Student: The target is a CopY family transcriptional regulator: MKRLPDAEFEIMKAVWKSSPPVSTNQIISMLDGDKHWKPQTVLTLLVRLIERDFLESEKVGRERVYSPIVTEETYLQLETEQFMDKHYNNSLVGLVNTLYKGGDVSEEDIDELKDWLSKRE

The starting binder is a nanobody, numbered sequentially along its chain: QVQLQESGGGLVQPGGSLRLSCAASGFTFSTAFMSWVRQAPGEGREWVSSIDPDGEDIWYADSVKGRFTIARDNVKNTLYLLMDSLKSDDTAVYYCAKTDTDDYGDYEDYWGQGTQVTVSS

Predicted complex (target, then binder):
Amino acid sequence: MKRLPDAEFEIMKAVWKSSPPVSTNQIISMLDGDKHWKPQTVLTLLVRLIERDFLESEKVGRERVYSPIVTEETYLQLETEQFMDKHYNNSLVGLVNTLYKGGDVSEEDIDELKDWLSKRE
Amino acid sequence: QVQLQESGGGLVQPGGSLRLSCAASGFTFSTAFMSWVRQAPGEGREWVSSIDPDGEDIWYADSVKGRFTIARDNVKNTLYLLMDSLKSDDTAVYYCAKTDTDDYGDYEDYWGQGTQVTVSS
Repeated sequence: MKRLPDAEFEIMKAVWKSSPPVSTNQIISMLDGDKHWKPQTVLTLLVRLIERDFLESEKVGRERVYSPIVTEETYLQLETEQFMDKHYNNSLVGLVNTLYKGGDVSEEDIDELKDWLSKRE
Repeated sequence: QVQLQESGGGLVQPGGSLRLSCAASGFTFSTAFMSWVRQAPGEGREWVSSIDPDGEDIWYADSVKGRFTIARDNVKNTLYLLMDSLKSDDTAVYYCAKTDTDDYGDYEDYWGQGTQVTVSS
């Protein structure tokens, strides 16, 4: 499974946040508040997501509705694995150190992580 | 180079009909997602209709559903918009549009010069 281009990922986030199956117009409406999305662009990206096996669609009456094939959990797990392999050589300590230096990890977070680690086999 | 040329516009009375055509060259038309977009005087561009490469999936804006029909001829590399039951609110310059997306999530629209449709009594 390939990493999604950013625009396709935004479409998938809207679909995962919704209650699938969802119509084209519902997806466009969900995207409207954050970015000026052109409807023809959204439609093009939906077709691409079906080609990539992230979405499936069916006709219900005169409307086409979309459902995710790939769950958000599954996608994020795979993307995280690829990110860790590519940038950190699968070093969890390396990632935590980067986040710590950036000020994104508190001492409470570190203590919680220590506790979590002590309980594992 | 992508080239799109619209034709078939004109002056028509309310309730009348027109057929717009868009001649396409400079790309593989049969693999392209195609759209019609319109722009009324003093307004932004409004999406009208889209059609996927094989013509099996078709989308319409709510404002034109039941009155407009999009079609394509992949042998002649031509996109059509059949407009019936025209209203004064349909007065606009109509553009044929091709939207590309790449694997990085970037997208660009290619437009023709437009064809004027004027609906007046």

Where does it sit?

Tutor: Mainly on the target helix carrying Gln40, Leu43, Thr44 and Val47, with binder aspartates reaching the target's Lys38, Arg48, Arg52 and Arg64. All structures and binding changes here are computed predictions, not observations.

Student: Binder Thr99, in CDR3, only grazes target Gln40, Thr41 and Thr44. What does Thr99→Ile do?

Tutor: Predicted affinity falls, so the parent sequence stays. The variant has no reliable placement on the target, leaving no contacts to explain why.

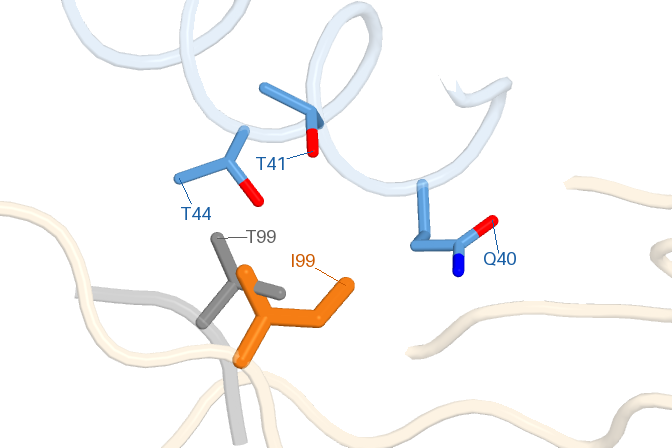
Thr99→Ile beside target Gln40, Thr41 and Thr44, with the old side chain gray, the new one orange and target residues blue. In every panel, a dashed line is a polar contact in that particular model; the text follows the consensus of the predictions, so the two can differ.

Student: And Phe33→Met in CDR1, where the ring rests against target Leu43, Thr44 and Val47?

Tutor: Predicted affinity is about level, and Phe33 stays. Methionine still reaches Leu43 and Val47, suggesting that a flexible hydrophobic chain can cover this patch too.

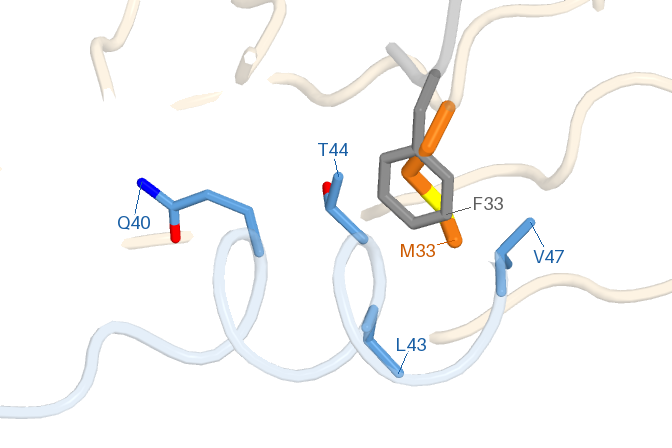
Phe33→Met near target Leu43, Thr44 and Val47.

Student: What about Thr99→Tyr, at that light contact with target Gln40, Thr41 and Thr44?

Tutor: The modelled interaction gets weaker, and the edit is dropped. No dependable pose emerges, so crowding by the ring is only a guess.

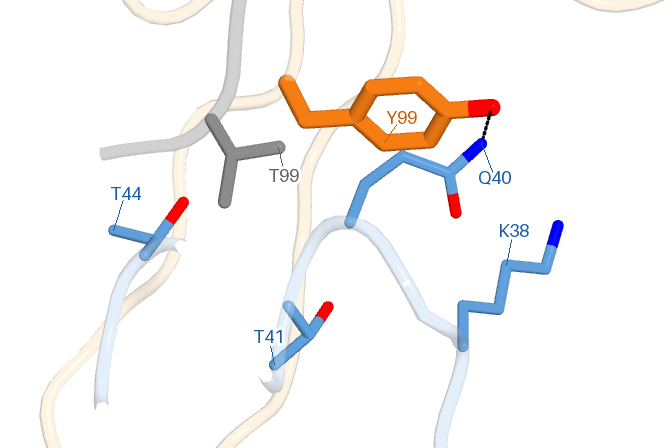
Thr99→Tyr with target Lys38, Gln40, Thr41 and Thr44.

Student: In CDR2, Asp57 lies against target Arg64 and forms a salt bridge with it. How does Asp57→Tyr fare?

Tutor: Predicted affinity rises sharply, and this variant becomes the parent sequence. The pose shifts, and tyrosine nestles against target Leu43, Val47, Ile50, Arg64 and Tyr66. Covering this largely hydrophobic patch probably outweighs the lost salt bridge. The backbone of binder Glu56 also gains a hydrogen bond to Arg64.

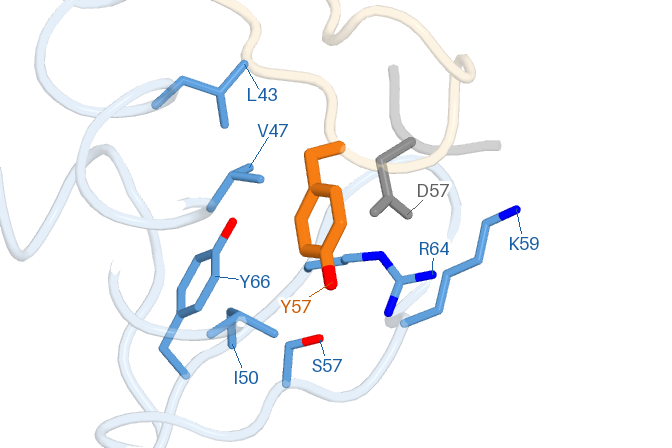
Asp57→Tyr among target Leu43, Val47, Ile50, Arg64 and Tyr66.

Student: CDR3's Asp109 makes a salt bridge with target Lys38. What happens with Asp109→Tyr?

Tutor: There is a large decrease in predicted affinity, so Asp109 stays. Tyrosine touches target Lys38 and Gln40 and hydrogen-bonds to Thr41, but the pose shifts and binder Glu56 loses its backbone bond. The new contacts apparently cannot replace the charge pair.

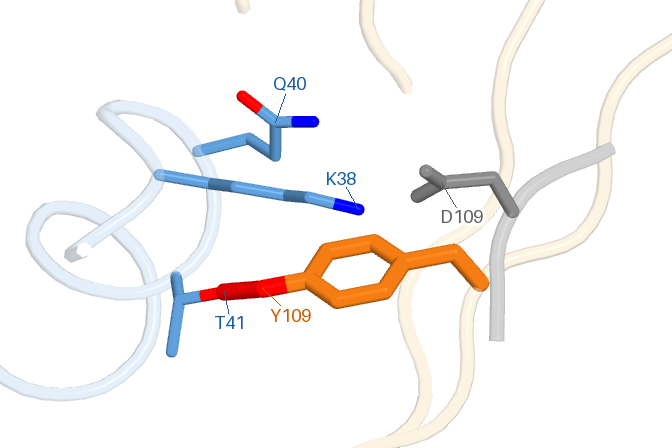
Asp109→Tyr beside target Lys38, Gln40 and Thr41.

Student: Trp59 in CDR2 now lies against target Thr24, Asn25 and Pro39, hydrogen-bonding to Asn25. What of Trp59→Thr?

Tutor: Predicted affinity hardly moves, and the parent sequence stands. Threonine touches only Thr24, but a hydrogen bond there may offset the lost ring.

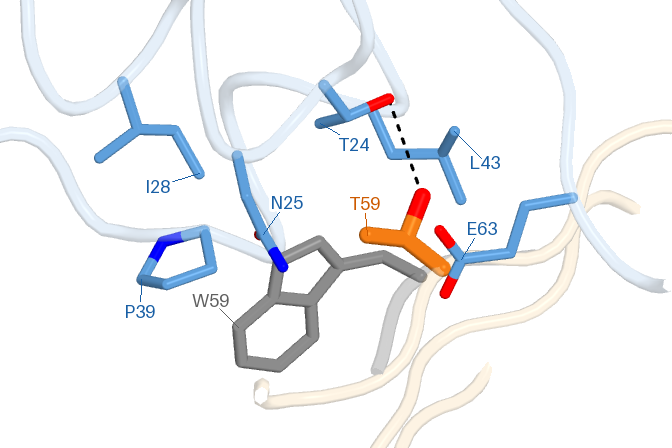
Trp59→Thr near target Thr24, Asn25 and Pro39.

Student: And Trp59→Tyr, starting from those same tryptophan contacts?

Tutor: The modelled interaction is about as strong, so Trp59 remains. Tyrosine reproduces the packing and the bond to target Asn25. With both a small polar residue and another aromatic accepted, this position seems tolerant.

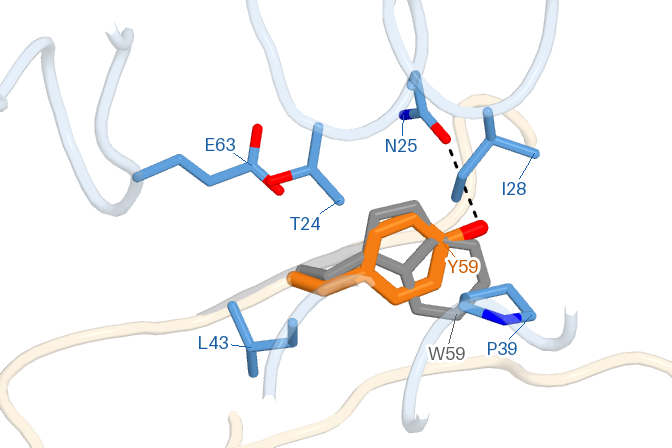
Trp59→Tyr near target Thr24, Asn25 and Pro39.

Student: With Tyr57 in place, binder Thr99 touches target Gln40 and bonds to it through the backbone. What does Thr99→Ile do here?

Tutor: Predicted affinity increases, and Ile99 joins Tyr57 in the parent sequence. Isoleucine keeps the Gln40 contacts and adds target Lys38, perhaps along its hydrocarbon stem. Binder Asp103 also gains a backbone bond with target Asp6. The same edit lowers predicted affinity in the starting design, so the shifted pose probably gives isoleucine a place to fit.

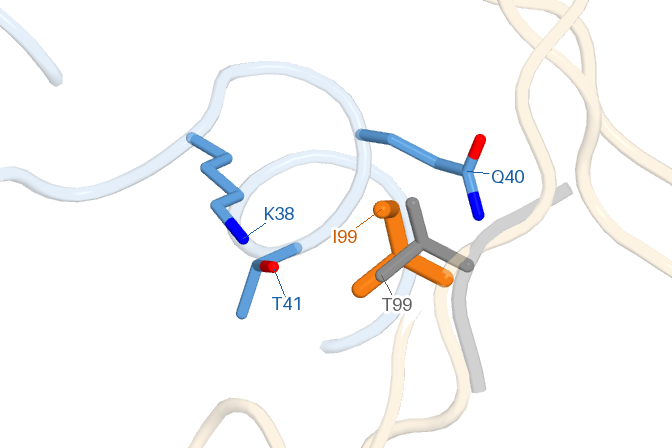
Thr99→Ile with target Lys38, Gln40 and Thr41.

Student: How about Tyr57→Ser, where the ring meets target Leu43, Val47, Ile50, Arg64 and Tyr66?

Tutor: Predicted affinity falls steeply, and Tyr57 is retained. The variant's placement is uncertain. Serine, like the original aspartate, is presumably too short and polar to cover that patch.

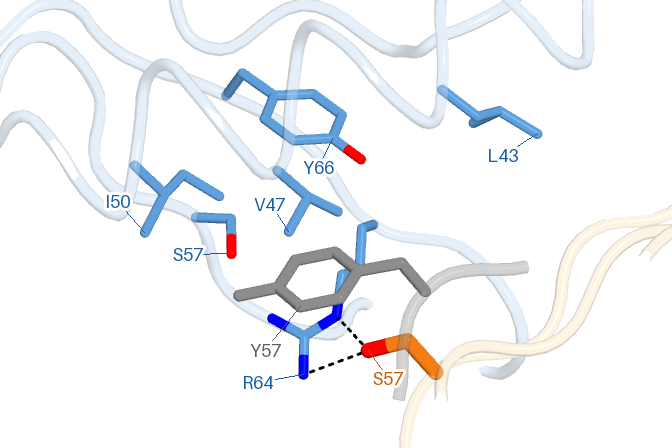
Tyr57→Ser among target Leu43, Val47, Ile50, Arg64 and Tyr66.

Student: CDR3's Asp103 touches target Pro5, bonds backbone to backbone with Asp6 and Ala7, and sits near the like-charged Glu8. What follows from Asp103→Glu?

Tutor: Essentially no change in predicted affinity, so Asp103 stays. Glutamate keeps Pro5 and Ala7 but loses both the Asp6 bond and the close approach to Glu8. The lost bond and the eased repulsion may cancel.

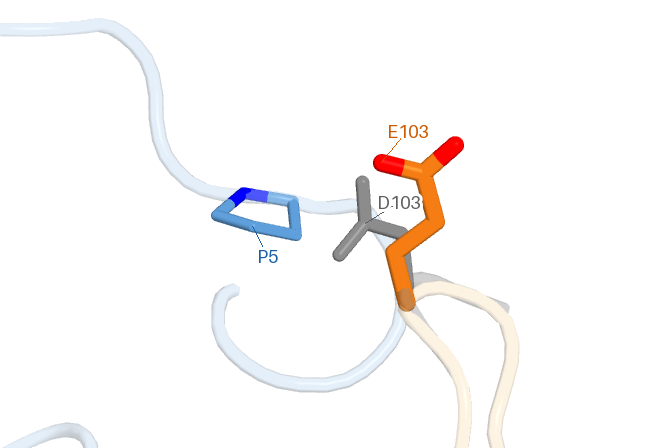
Asp103→Glu beside target Pro5.

Student: Ser35 in CDR1 hydrogen-bonds to target Gln40 through both backbone and side chain. What about Ser35→Asn?

Tutor: Predicted affinity decreases, and serine is kept. Asparagine still touches and bonds to Gln40, but the backbone bonds to it from binder positions 33 and 35 disappear. The longer side chain probably disturbs a closely spaced polar network.

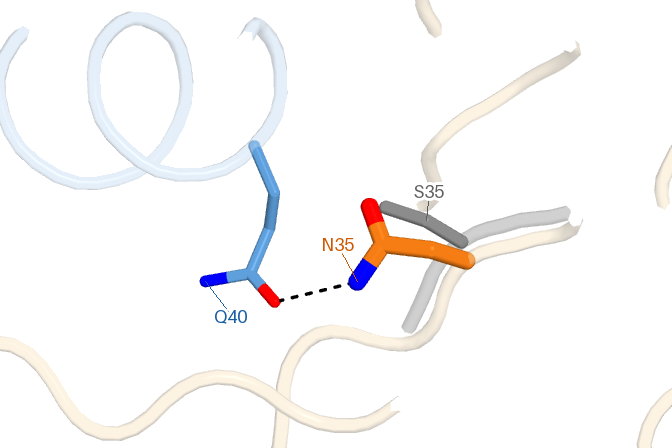
Ser35→Asn beside target Gln40.

Student: Binder Ile99 rests against target Lys38 and Gln40, with a backbone bond to the latter. How does Ile99→Glu compare?

Tutor: The modelled interaction gets much weaker, so Ile99 stays. Glutamate touches Gln40 and hydrogen-bonds to target Thr41, but it leaves Lys38, forming no salt bridge. Binder positions 35 and 99 also lose their backbone bonds to Gln40. Partly burying an unpaired charge may cost more than the new bonds return.

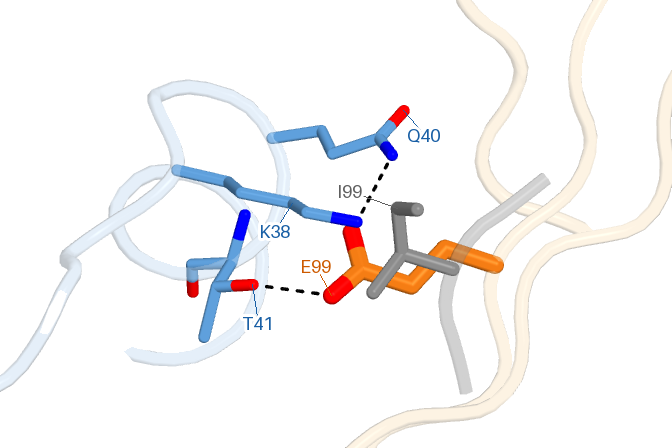
Ile99→Glu with target Lys38, Gln40 and Thr41.

Student: Thr101 in CDR3 meets target Thr44 and Leu45, and its backbone bonds to Arg48. What does Thr101→Ile bring?

Tutor: A large fall in predicted affinity, leaving the parent sequence unchanged. Isoleucine keeps those contacts and adds target Thr41, but the pose shifts and binder Phe33 loses target Gln40 and Val47. Extra bulk here seems to displace packing elsewhere.

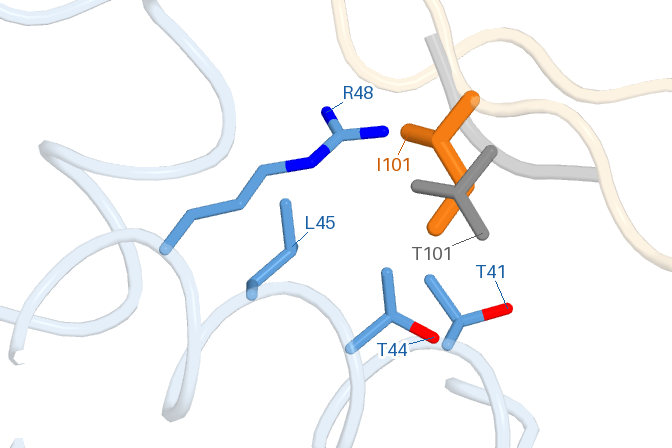
Thr101→Ile near target Thr41, Thr44, Leu45 and Arg48.

Student: And Ser35→Gly, at the serine bonded to target Gln40?

Tutor: Predicted affinity falls, and Ser35 remains. Glycine makes no lasting target contact, and binder Phe33 loses target Gln40 and Leu43. Taken with asparagine, this suggests that the position needs a polar group with serine's short reach.

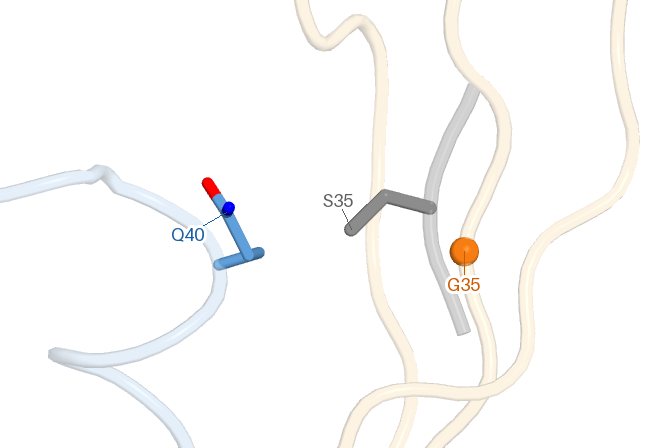
Ser35→Gly beside target Gln40.

Student: Binder Phe33 now covers target Gln40, Leu43, Thr44 and Val47, with a backbone bond to Gln40. What happens with Phe33→Ile?

Tutor: Predicted affinity decreases greatly, and the edit is dropped. Isoleucine reaches only Thr44, and binder Ser35 loses its bonds to Gln40. Being short and branched near the backbone, it probably cannot span the patch as phenylalanine or methionine can, although the methionine result comes from the starting design.

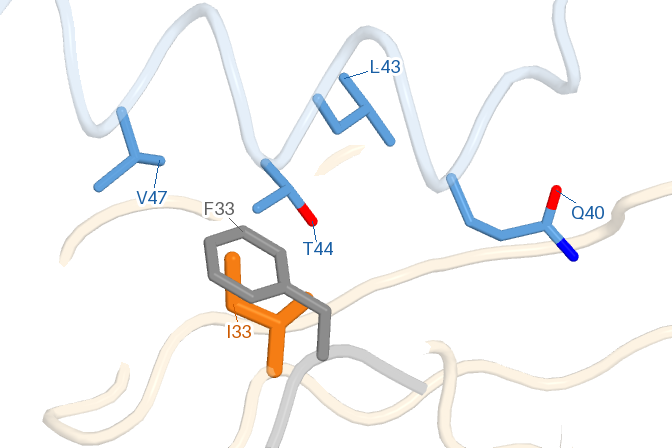
Phe33→Ile near target Gln40, Leu43, Thr44 and Val47.

Student: Which variant ranks highest overall?

Tutor: The one carrying Asp57→Tyr and Thr99→Ile. Its predicted affinity is far above the starting design's, and its interface is modelled with moderate confidence. Its sequence is: QVQLQESGGGLVQPGGSLRLSCAASGFTFSTAFMSWVRQAPGEGREWVSSIDPDGEYIWYADSVKGRFTIARDNVKNTLYLLMDSLKSDDTAVYYCAKIDTDDYGDYEDYWGQGTQVTVSS

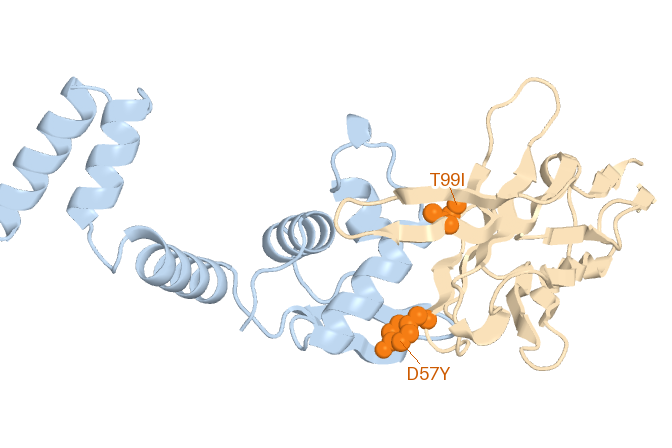
The whole final complex, with the target pale blue, the binder pale orange, and the side chains from Asp57→Tyr and Thr99→Ile as orange spheres.

Student: So what does this target want from a binder?

Tutor: The predictions favor covering the hydrophobic face around target Leu43 and Val47, with tyrosine at binder position 57 and a long hydrophobic side chain such as phenylalanine at 33. Target Gln40 is best served by a small polar serine at binder position 35 and the backbone bonds around it. Target Lys38 suits a negative charge at binder position 109 and, once Tyr57 is present, isoleucine at 99. Binder position 59 tolerates threonine or tyrosine, and 103 accepts either acid.

On the binder, the predictions argue against short polar residues at 57, glutamate at 99, isoleucine at 33 or 101, tyrosine at 109, and lengthening or removing the side chain at 35. Added local contacts seem to help only when the rest of the interface can accommodate them.